# Fitting a helical minibinder to uracil phosphoribosyltransferase

This site on bacterial uracil phosphoribosyltransferase poses a problem of mixed chemistry. Its helices present charged and nonpolar side chains, its strands expose aromatic rings, and a nearby loop offers hydrogen-bonding groups. A 69-residue minibinder has to complement all of these with two helices.

Target sequence: MFTVLNNALLKCDLSVLRNKHTPKPLFRLALERLSEVMAMEICSTFTLDAFPIETPLELTEGYRFKEKFLLAPVLRAGLGLQEGFLKFLPEATVSHIGVSRDHITHQPHYYYSNIPANINELHAIVLDPMLATGGSASMAVKLLKEKGATKLTLVSVVAAPEGVAAFSAAHPDVNIFSAALDRELNENKYILPGLGDAGDRLFGT

Starting binder: SREELREELDRLLDRFEEKQYAFFDEVYEEDPDISPEDLAEAHERFLEENREDWEEIFEVLDRLEEARQ

Here is the predicted structure of the unmutated complex.
Amino acid sequence: MFTVLNNALLKCDLSVLRNKHTPKPLFRLALERLSEVMAMEICSTFTLDAFPIETPLELTEGYRFKEKFLLAPVLRAGLGLQEGFLKFLPEATVSHIGVSRDHITHQPHYYYSNIPANINELHAIVLDPMLATGGSASMAVKLLKEKGATKLTLVSVVAAPEGVAAFSAAHPDVNIFSAALDRELNENKYILPGLGDAGDRLFGT
Amino acid sequence: SREELREELDRLLDRFEEKQYAFFDEVYEEDPDISPEDLAEAHERFLEENREDWEEIFEVLDRLEEARQ
């Protein structure tokens, strides 16, 4: 299932990200704010368990998330989404996914931090701001499934219809959340209107 | 600081990407029709031979995580 989040704060911060004149420090701050709002919206869909708690006055019923989580930021742009999710899921395991770019075949190859042995017990949240062709996100999800993941969510900032279609065909079991669905990919596989390259906008010289 | 760690991470990722680029150039120059299976094996050897590079990347990522508020 593909969901575009409808929230005024997301629209405002996405506009800052889209503006070609936004300098890197402000780009980073807008991405952090946007990731917090996205995490709030997405985490509100997760199942709660009840448990007893004691206030200073009396025993009552409290709640916590039923699931345990893995955050899987796809380097380097996924780091821009990581802090907002950790704010709401502070006990989440973080497993960063590096991508070796095969410039000849355009196929991704991965290097990664330790993926926990109990990943089959975790809800994996893949953070990849640009869902363009869907190839990078699809291979990251495939990697996590090969390591035992059974419940996965993909989070992007902007998505192209082409990438949503390709990813959904490869991984119909994965829910996709995005701050926007943009018009199309151009001939160089950039999302239009998009925001450029999120990695370059967030990092680099 | 977190900014210094981000800059270091960016530099390390750029350097490792240059090595990855060179690796793919060399592999396809020697075998333009390399199978996906053989390419995956070659890539695993490349990662092992360059372990210090990508381990340093993950060490900086761990430090960034420790520095979060």
């Amino acid at each position: 299932m593909f969901t575009v989040l409808n929230n005024a704060l997301l629209k405002c911060d996405l506009s800052v990200l889209r503006n070609k004149h936004t300098p890197k420090p402000l780009f980073r701050l807008a991405l952090e704010r946007l990731s917090e709002v996205m995490a709030m919206e997405i985490c509100s869909t997760f199942t709660l368990d009840a448990f007893p708690i004691e206030t200073p006055l009396e025993l009552t019923e409290g709640y916590r998330f039923k699931e345990k989580f893995l955050l899987a930021p796809v380097l380097r742009a996924g780091l821009g989404l990581q802090e907002g999710f950790l704010k709401f899921l502070p006990e989440a395991t973080v497993s960063h996914i590096g991508v070796s770019r095969d410039h000849i075949t355009h196929q991704p190859h991965y290097y990664y931090s330790n993926i926990p042995a109990n990943i089959n017990e975790l809800h994996a949240i893949v953070l990849d701001p640009m869902l363009a062709t869907g190839g990078s996100a699809s291979m990251a999800v495939k990697l996590l499934k090969e390591k035992g993941a059974t419940k996965l969510t993909l989070v992007s900032v902007v998505a192209a219809p082409e990438g949503v279609a390709a990813f959904s065909a490869a991984h119909p079991d994965v829910n996709i959340f995005s701050a926007a669905l943009d018009r199309e990919l151009n001939e160089n596989k950039y999302i239009l209107p998009g925001l450029g390259d999120a990695g370059d906008r967030l990092f680099g010289t | 600081s977190r900014e210094e760690l981000r800059e270091e991470l960016d530099r390390l990722l750029d350097r490792f990407e240059e090595k990855q680029y060179a690796f793919f150039d060399e592999v396809y120059e020697e075998d333009p029709d390399i199978s996906p299976e053989d390419l995956a094996e070659a890539h695993e050897r490349f990662l092992e031979e360059n372990r210090e590079d990508w381990e340093e990347i993950f060490e900086v990522l761990d430090r960034l995580e420790e520095a979060r508020q």

The structures are computed, so every effect on binding is a prediction rather than a measurement. Each variant makes one substitution in the baseline, the best binder so far, and is compared with it.

## E17M

Binder E17, in helix 1, forms a salt bridge with target R76. Methionine offers similar reach without the charge.

The variant ranks far lower and is set aside. The model cannot place it reliably on the target, so its contacts cannot be read. Losing the charge pair is a plausible cause.

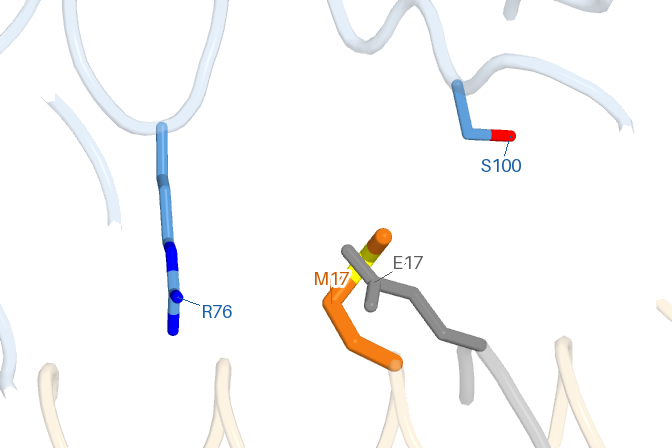
E17M near target R76 and S100, with the old side chain in gray, the new one in orange and target residues in blue. Dashes in these pictures mark polar contacts in a single prediction; some don't hold up in repeat predictions, and the text doesn't count them.

## E17L

The same binder glutamate, paired with target R76, now becomes leucine, a branched hydrocarbon that favors helices.

This substitution is predicted to be strongly deleterious, and E17 stays. Again, no trustworthy bound arrangement emerges. Together, the two variants suggest that nonpolar bulk cannot replace a carboxylate beside this arginine.

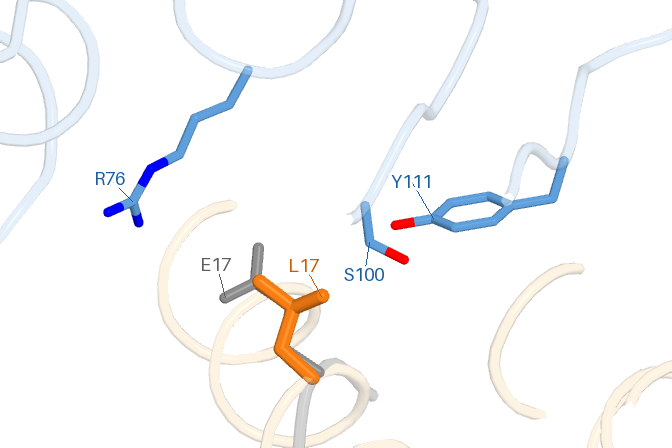
E17L with target R76, S100 and Y111.

## D10R

In helix 1, binder D10 forms a salt bridge with target R76, rests against F203 and hydrogen bonds to the backbone of G204. Arginine reverses its charge.

D10R ranks far below the baseline and is dropped. Of those partners, only F203 remains, and binder R6 also loses contact with target R28. A positive side chain probably fits poorly near the target's arginines.

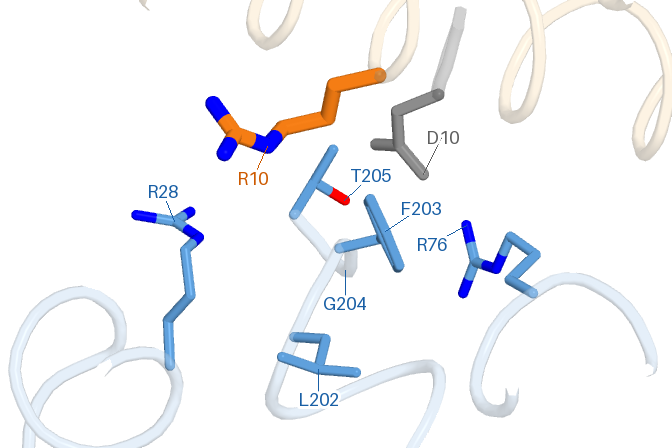
D10R among target R28, R76, F203 and G204.

## F24N

The ring of binder F24, in helix 1, lies against target S100, R101, D102 and H109. Asparagine is smaller and polar.

The predicted effect is strongly deleterious, so F24 is retained. N24 only grazes D102 and H109, and binder H43 loses its hydrogen bond to target S100. Although the surrounding residues are polar, they seem to need a broad packing surface that a short amide cannot supply.

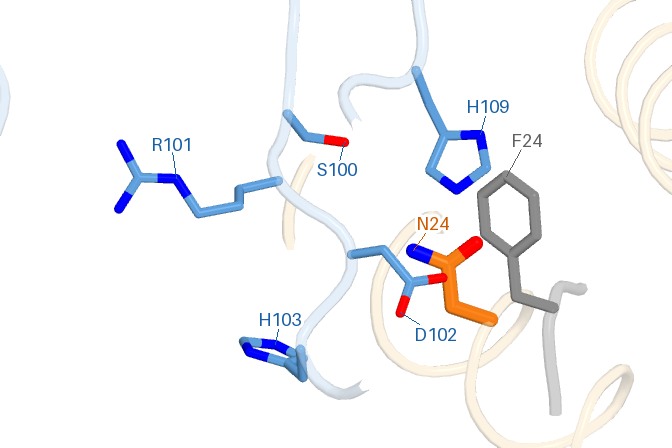
F24N beside target S100, R101, D102 and H109.

## R68F

Binder R68, at the end of helix 2, contacts target E83 and L86. Phenylalanine replaces a flexible cation with a rigid, neutral ring.

This variant ranks lower and is not kept. F68 retains both neighbors and adds target K87, while binder R2 gains a salt bridge to target E32. However, target S100 loses its packing with binder Q20 and F24 and its hydrogen bond with binder H43. The cost may come from a shift in how the whole binder sits.

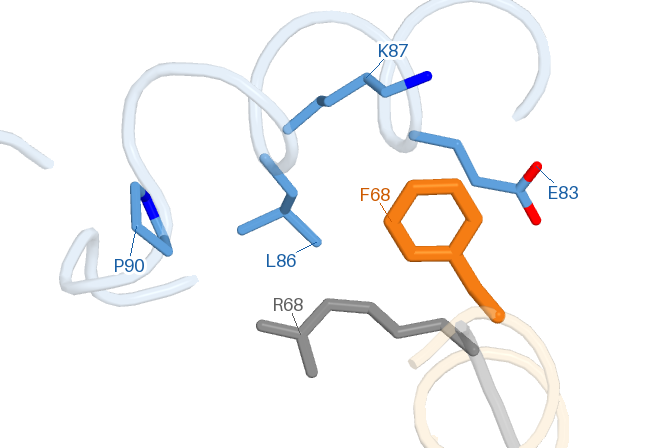
R68F with target E83, L86 and K87.

## Y28H

Binder Y28, late in helix 1, hydrogen bonds to target D102 and lies against the loop residues D102, I104 and T105. Histidine has a shorter aromatic side chain that can also form hydrogen bonds.

Y28H ranks higher and becomes the baseline. H28 keeps the hydrogen bond and the packing with D102 and I104, but no longer reaches T105. The compact ring may meet the aspartate more comfortably, though the contacts alone do not explain the gain.

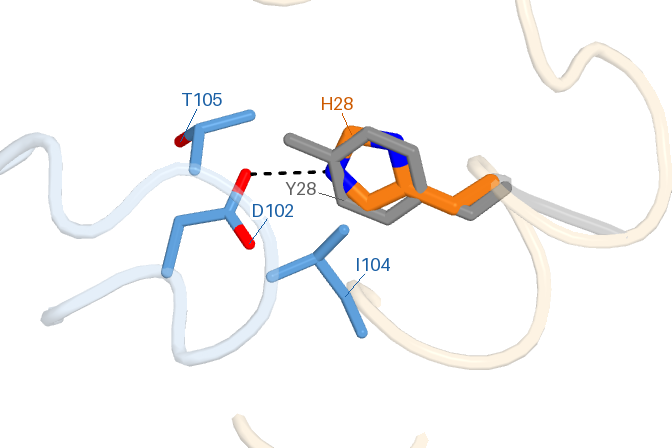
Y28H near target D102, I104 and T105, with the old binder superimposed on the new pose.

## H43W

In the new baseline, binder H43 of helix 2 touches target H109. Tryptophan offers a larger ring system with an NH donor.

The substitution is predicted to be beneficial, and W43 joins H28 in the baseline. It spreads across target S100, H109, Y110 and Y111 and hydrogen bonds to the Y110 backbone. Broader packing and this polar anchor likely outweigh the contact lost between binder L61 and target L75.

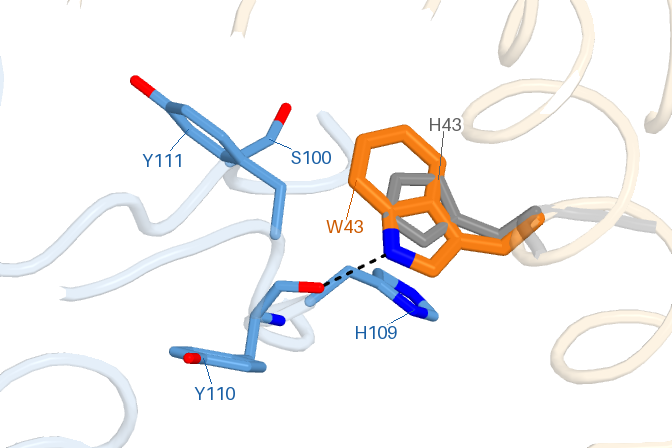
H43W with target S100, H109, Y110 and Y111.

## E55M

Binder E55, in helix 2, has no persistent partner on the target. Methionine removes its charge.

The change is predicted to be neutral and is not adopted. M55 finds no lasting partner either, which probably explains the indifference. Binder W43 loses contact with target Y111 at no evident cost.

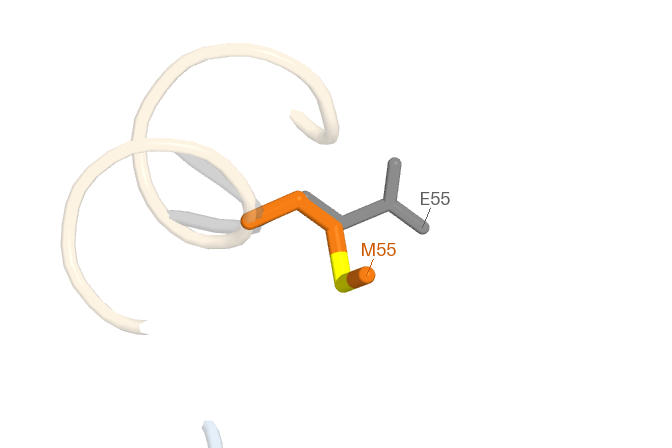
E55M, with no target residue near enough to show.

## D10E

In the current baseline, binder D10 makes its salt bridge with target R28 and still rests against F203. Glutamate lengthens it by one methylene group.

The variant ranks level with the baseline, which keeps D10. E10 preserves both interactions. Read alongside D10R in the starting binder, this suggests that charge matters more here than exact length.

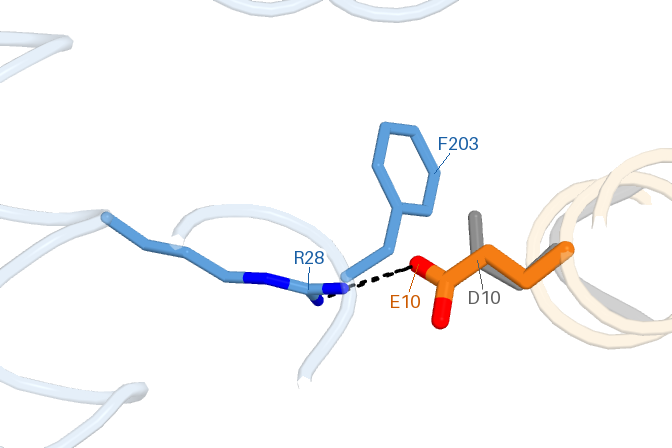
D10E beside target R28 and F203.

## Q20D

Binder Q20, in helix 1, both touches and hydrogen bonds to target S100. Aspartate is shorter and negatively charged.

The ranking is essentially unchanged, and Q20 stays. D20 maintains both interactions, as a carboxylate can accept a hydrogen bond from serine. Elsewhere, binder F24 gains target R101 and binder F58 gains target G98, but binder W43 loses packing with target Y110, and binder E17 approaches the like-charged target D200. These shifts may offset one another.

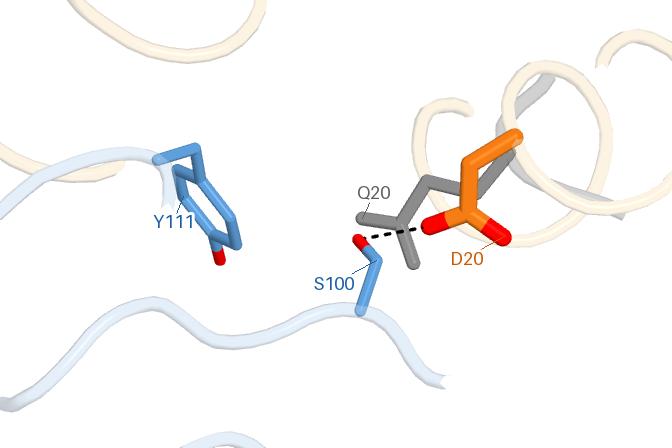
Q20D with target S100 and Y111.

## E4A

Binder E4, near the start of helix 1, makes no regular contact with the target. Alanine trims it to a methyl group.

The prediction is neutral, leaving the baseline as it is. A4 also stays out of the interface, so this side chain probably contributes little. Binder F58 loses contact with target S113 without apparent penalty.

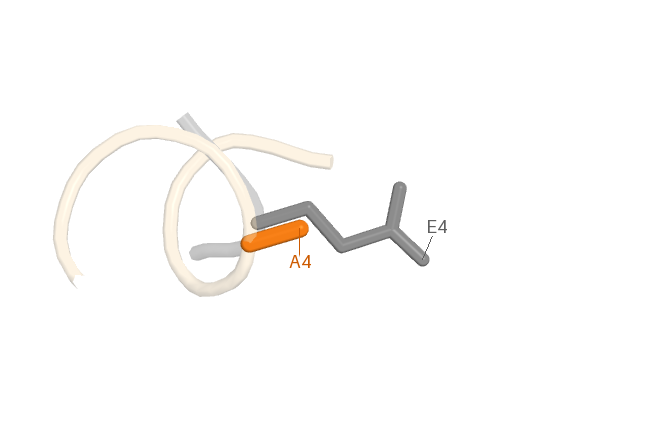
E4A, with no target residue within drawing range.

## W54I

Binder W54, in helix 2, leans on target Y111 and Y112. Isoleucine is hydrophobic but smaller and not aromatic.

W54I ranks about the same as the baseline and is not carried forward. I54 reaches both tyrosines, although binder F58 loses target S113. Nonpolar contact appears sufficient here, even without an indole ring.

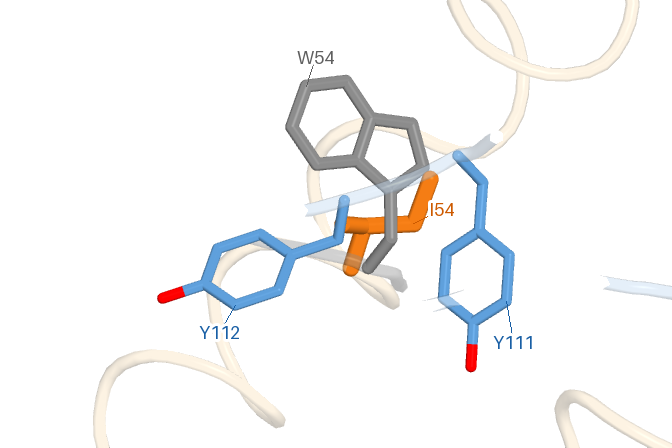
W54I against target Y111 and Y112.

## Q20L

Binder Q20, which packs against and hydrogen bonds to target S100, now becomes nonpolar leucine.

This substitution is predicted to be neutral, so glutamine remains. L20 touches S100 without the hydrogen bond. Binder W43 loses contact with that serine, while binder L61 regains target L75. With an amide, an acid and a hydrocarbon ranking alike, the hydrogen bond seems dispensable.

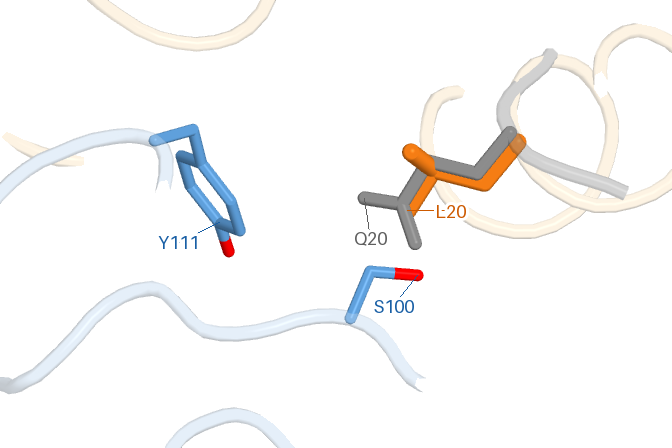
Q20L near target S100 and Y111.

## L39F

Binder L39, early in helix 2, sits against target H109. Phenylalanine adds bulk and an aromatic face.

The variant ranks on a par with the baseline, and L39 is kept. F39 still contacts H109. Binder F24 gains target S100 and R101, whereas binder W43 loses packing with target Y110 and Y111, and binder F58 loses target S113. The ring appears to redistribute contacts without a net benefit.

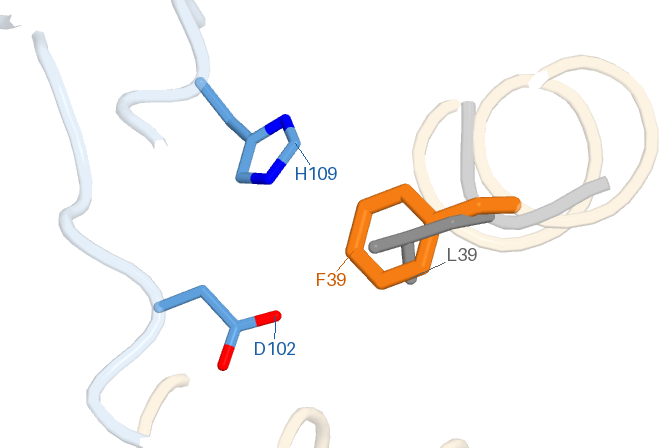
L39F beside target D102 and H109.

## L47F

Binder L47, in helix 2, rests against target Y111. Phenylalanine places a larger, flat side chain beside that tyrosine.

L47F ranks far lower and is discarded. F47 still touches Y111, but binder W43 no longer does. Binder D10 loses its salt bridge to target R28, even as binder E17 regains one with target R76. The ring may force the helices into a poorer seating, though these mixed changes do not fully explain so large a drop.

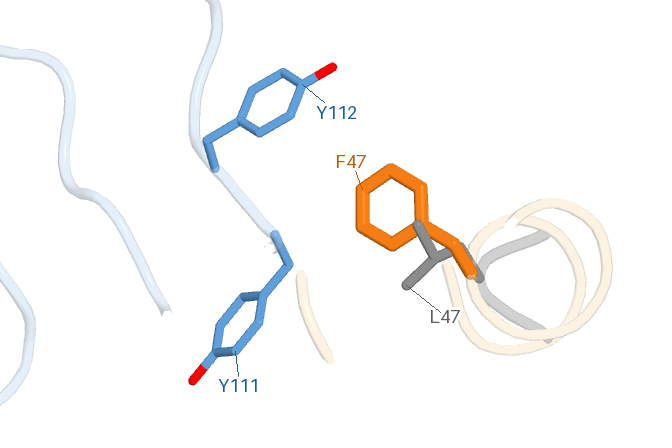
L47F with target Y111 and Y112, with the old binder superimposed on the new pose.

## The final design: Y28H and H43W

The best design carries Y28H and H43W. It ranks far higher than the starting binder, and its interface is predicted with confidence.

Final binder: SREELREELDRLLDRFEEKQYAFFDEVHEEDPDISPEDLAEAWERFLEENREDWEEIFEVLDRLEEARQ

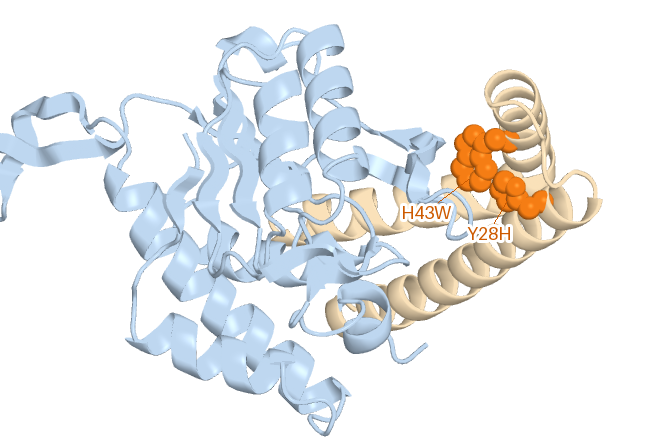
The whole final complex, with the target in pale blue, the binder in pale orange and the Y28H and H43W side chains as orange spheres.

## What this target wants from a binder

Along helix 1, the predictions favor acidic residues facing target R28 and R76. Binder position 10 accepts aspartate or glutamate, but arginine is best avoided. Position 17 prefers glutamate to methionine or leucine, although in the final model it touches R76 without a salt bridge. Binder D14 supplies that bridge, and binder L13 lies against target R76 and F203; neither is tested by substitution.

Against the target's strands and loop, the predictions favor rings of suitable size: binder F24 against target D102 and H109, binder H28 bonded to D102, and binder W43 reaching the target's Y110 backbone. They argue against asparagine at binder position 24, and against phenylalanine in place of leucine at 47 or arginine at 68. Binder positions 4, 20, 39, 54 and 55 tolerate the substitutions tried, with no predicted gain in binding.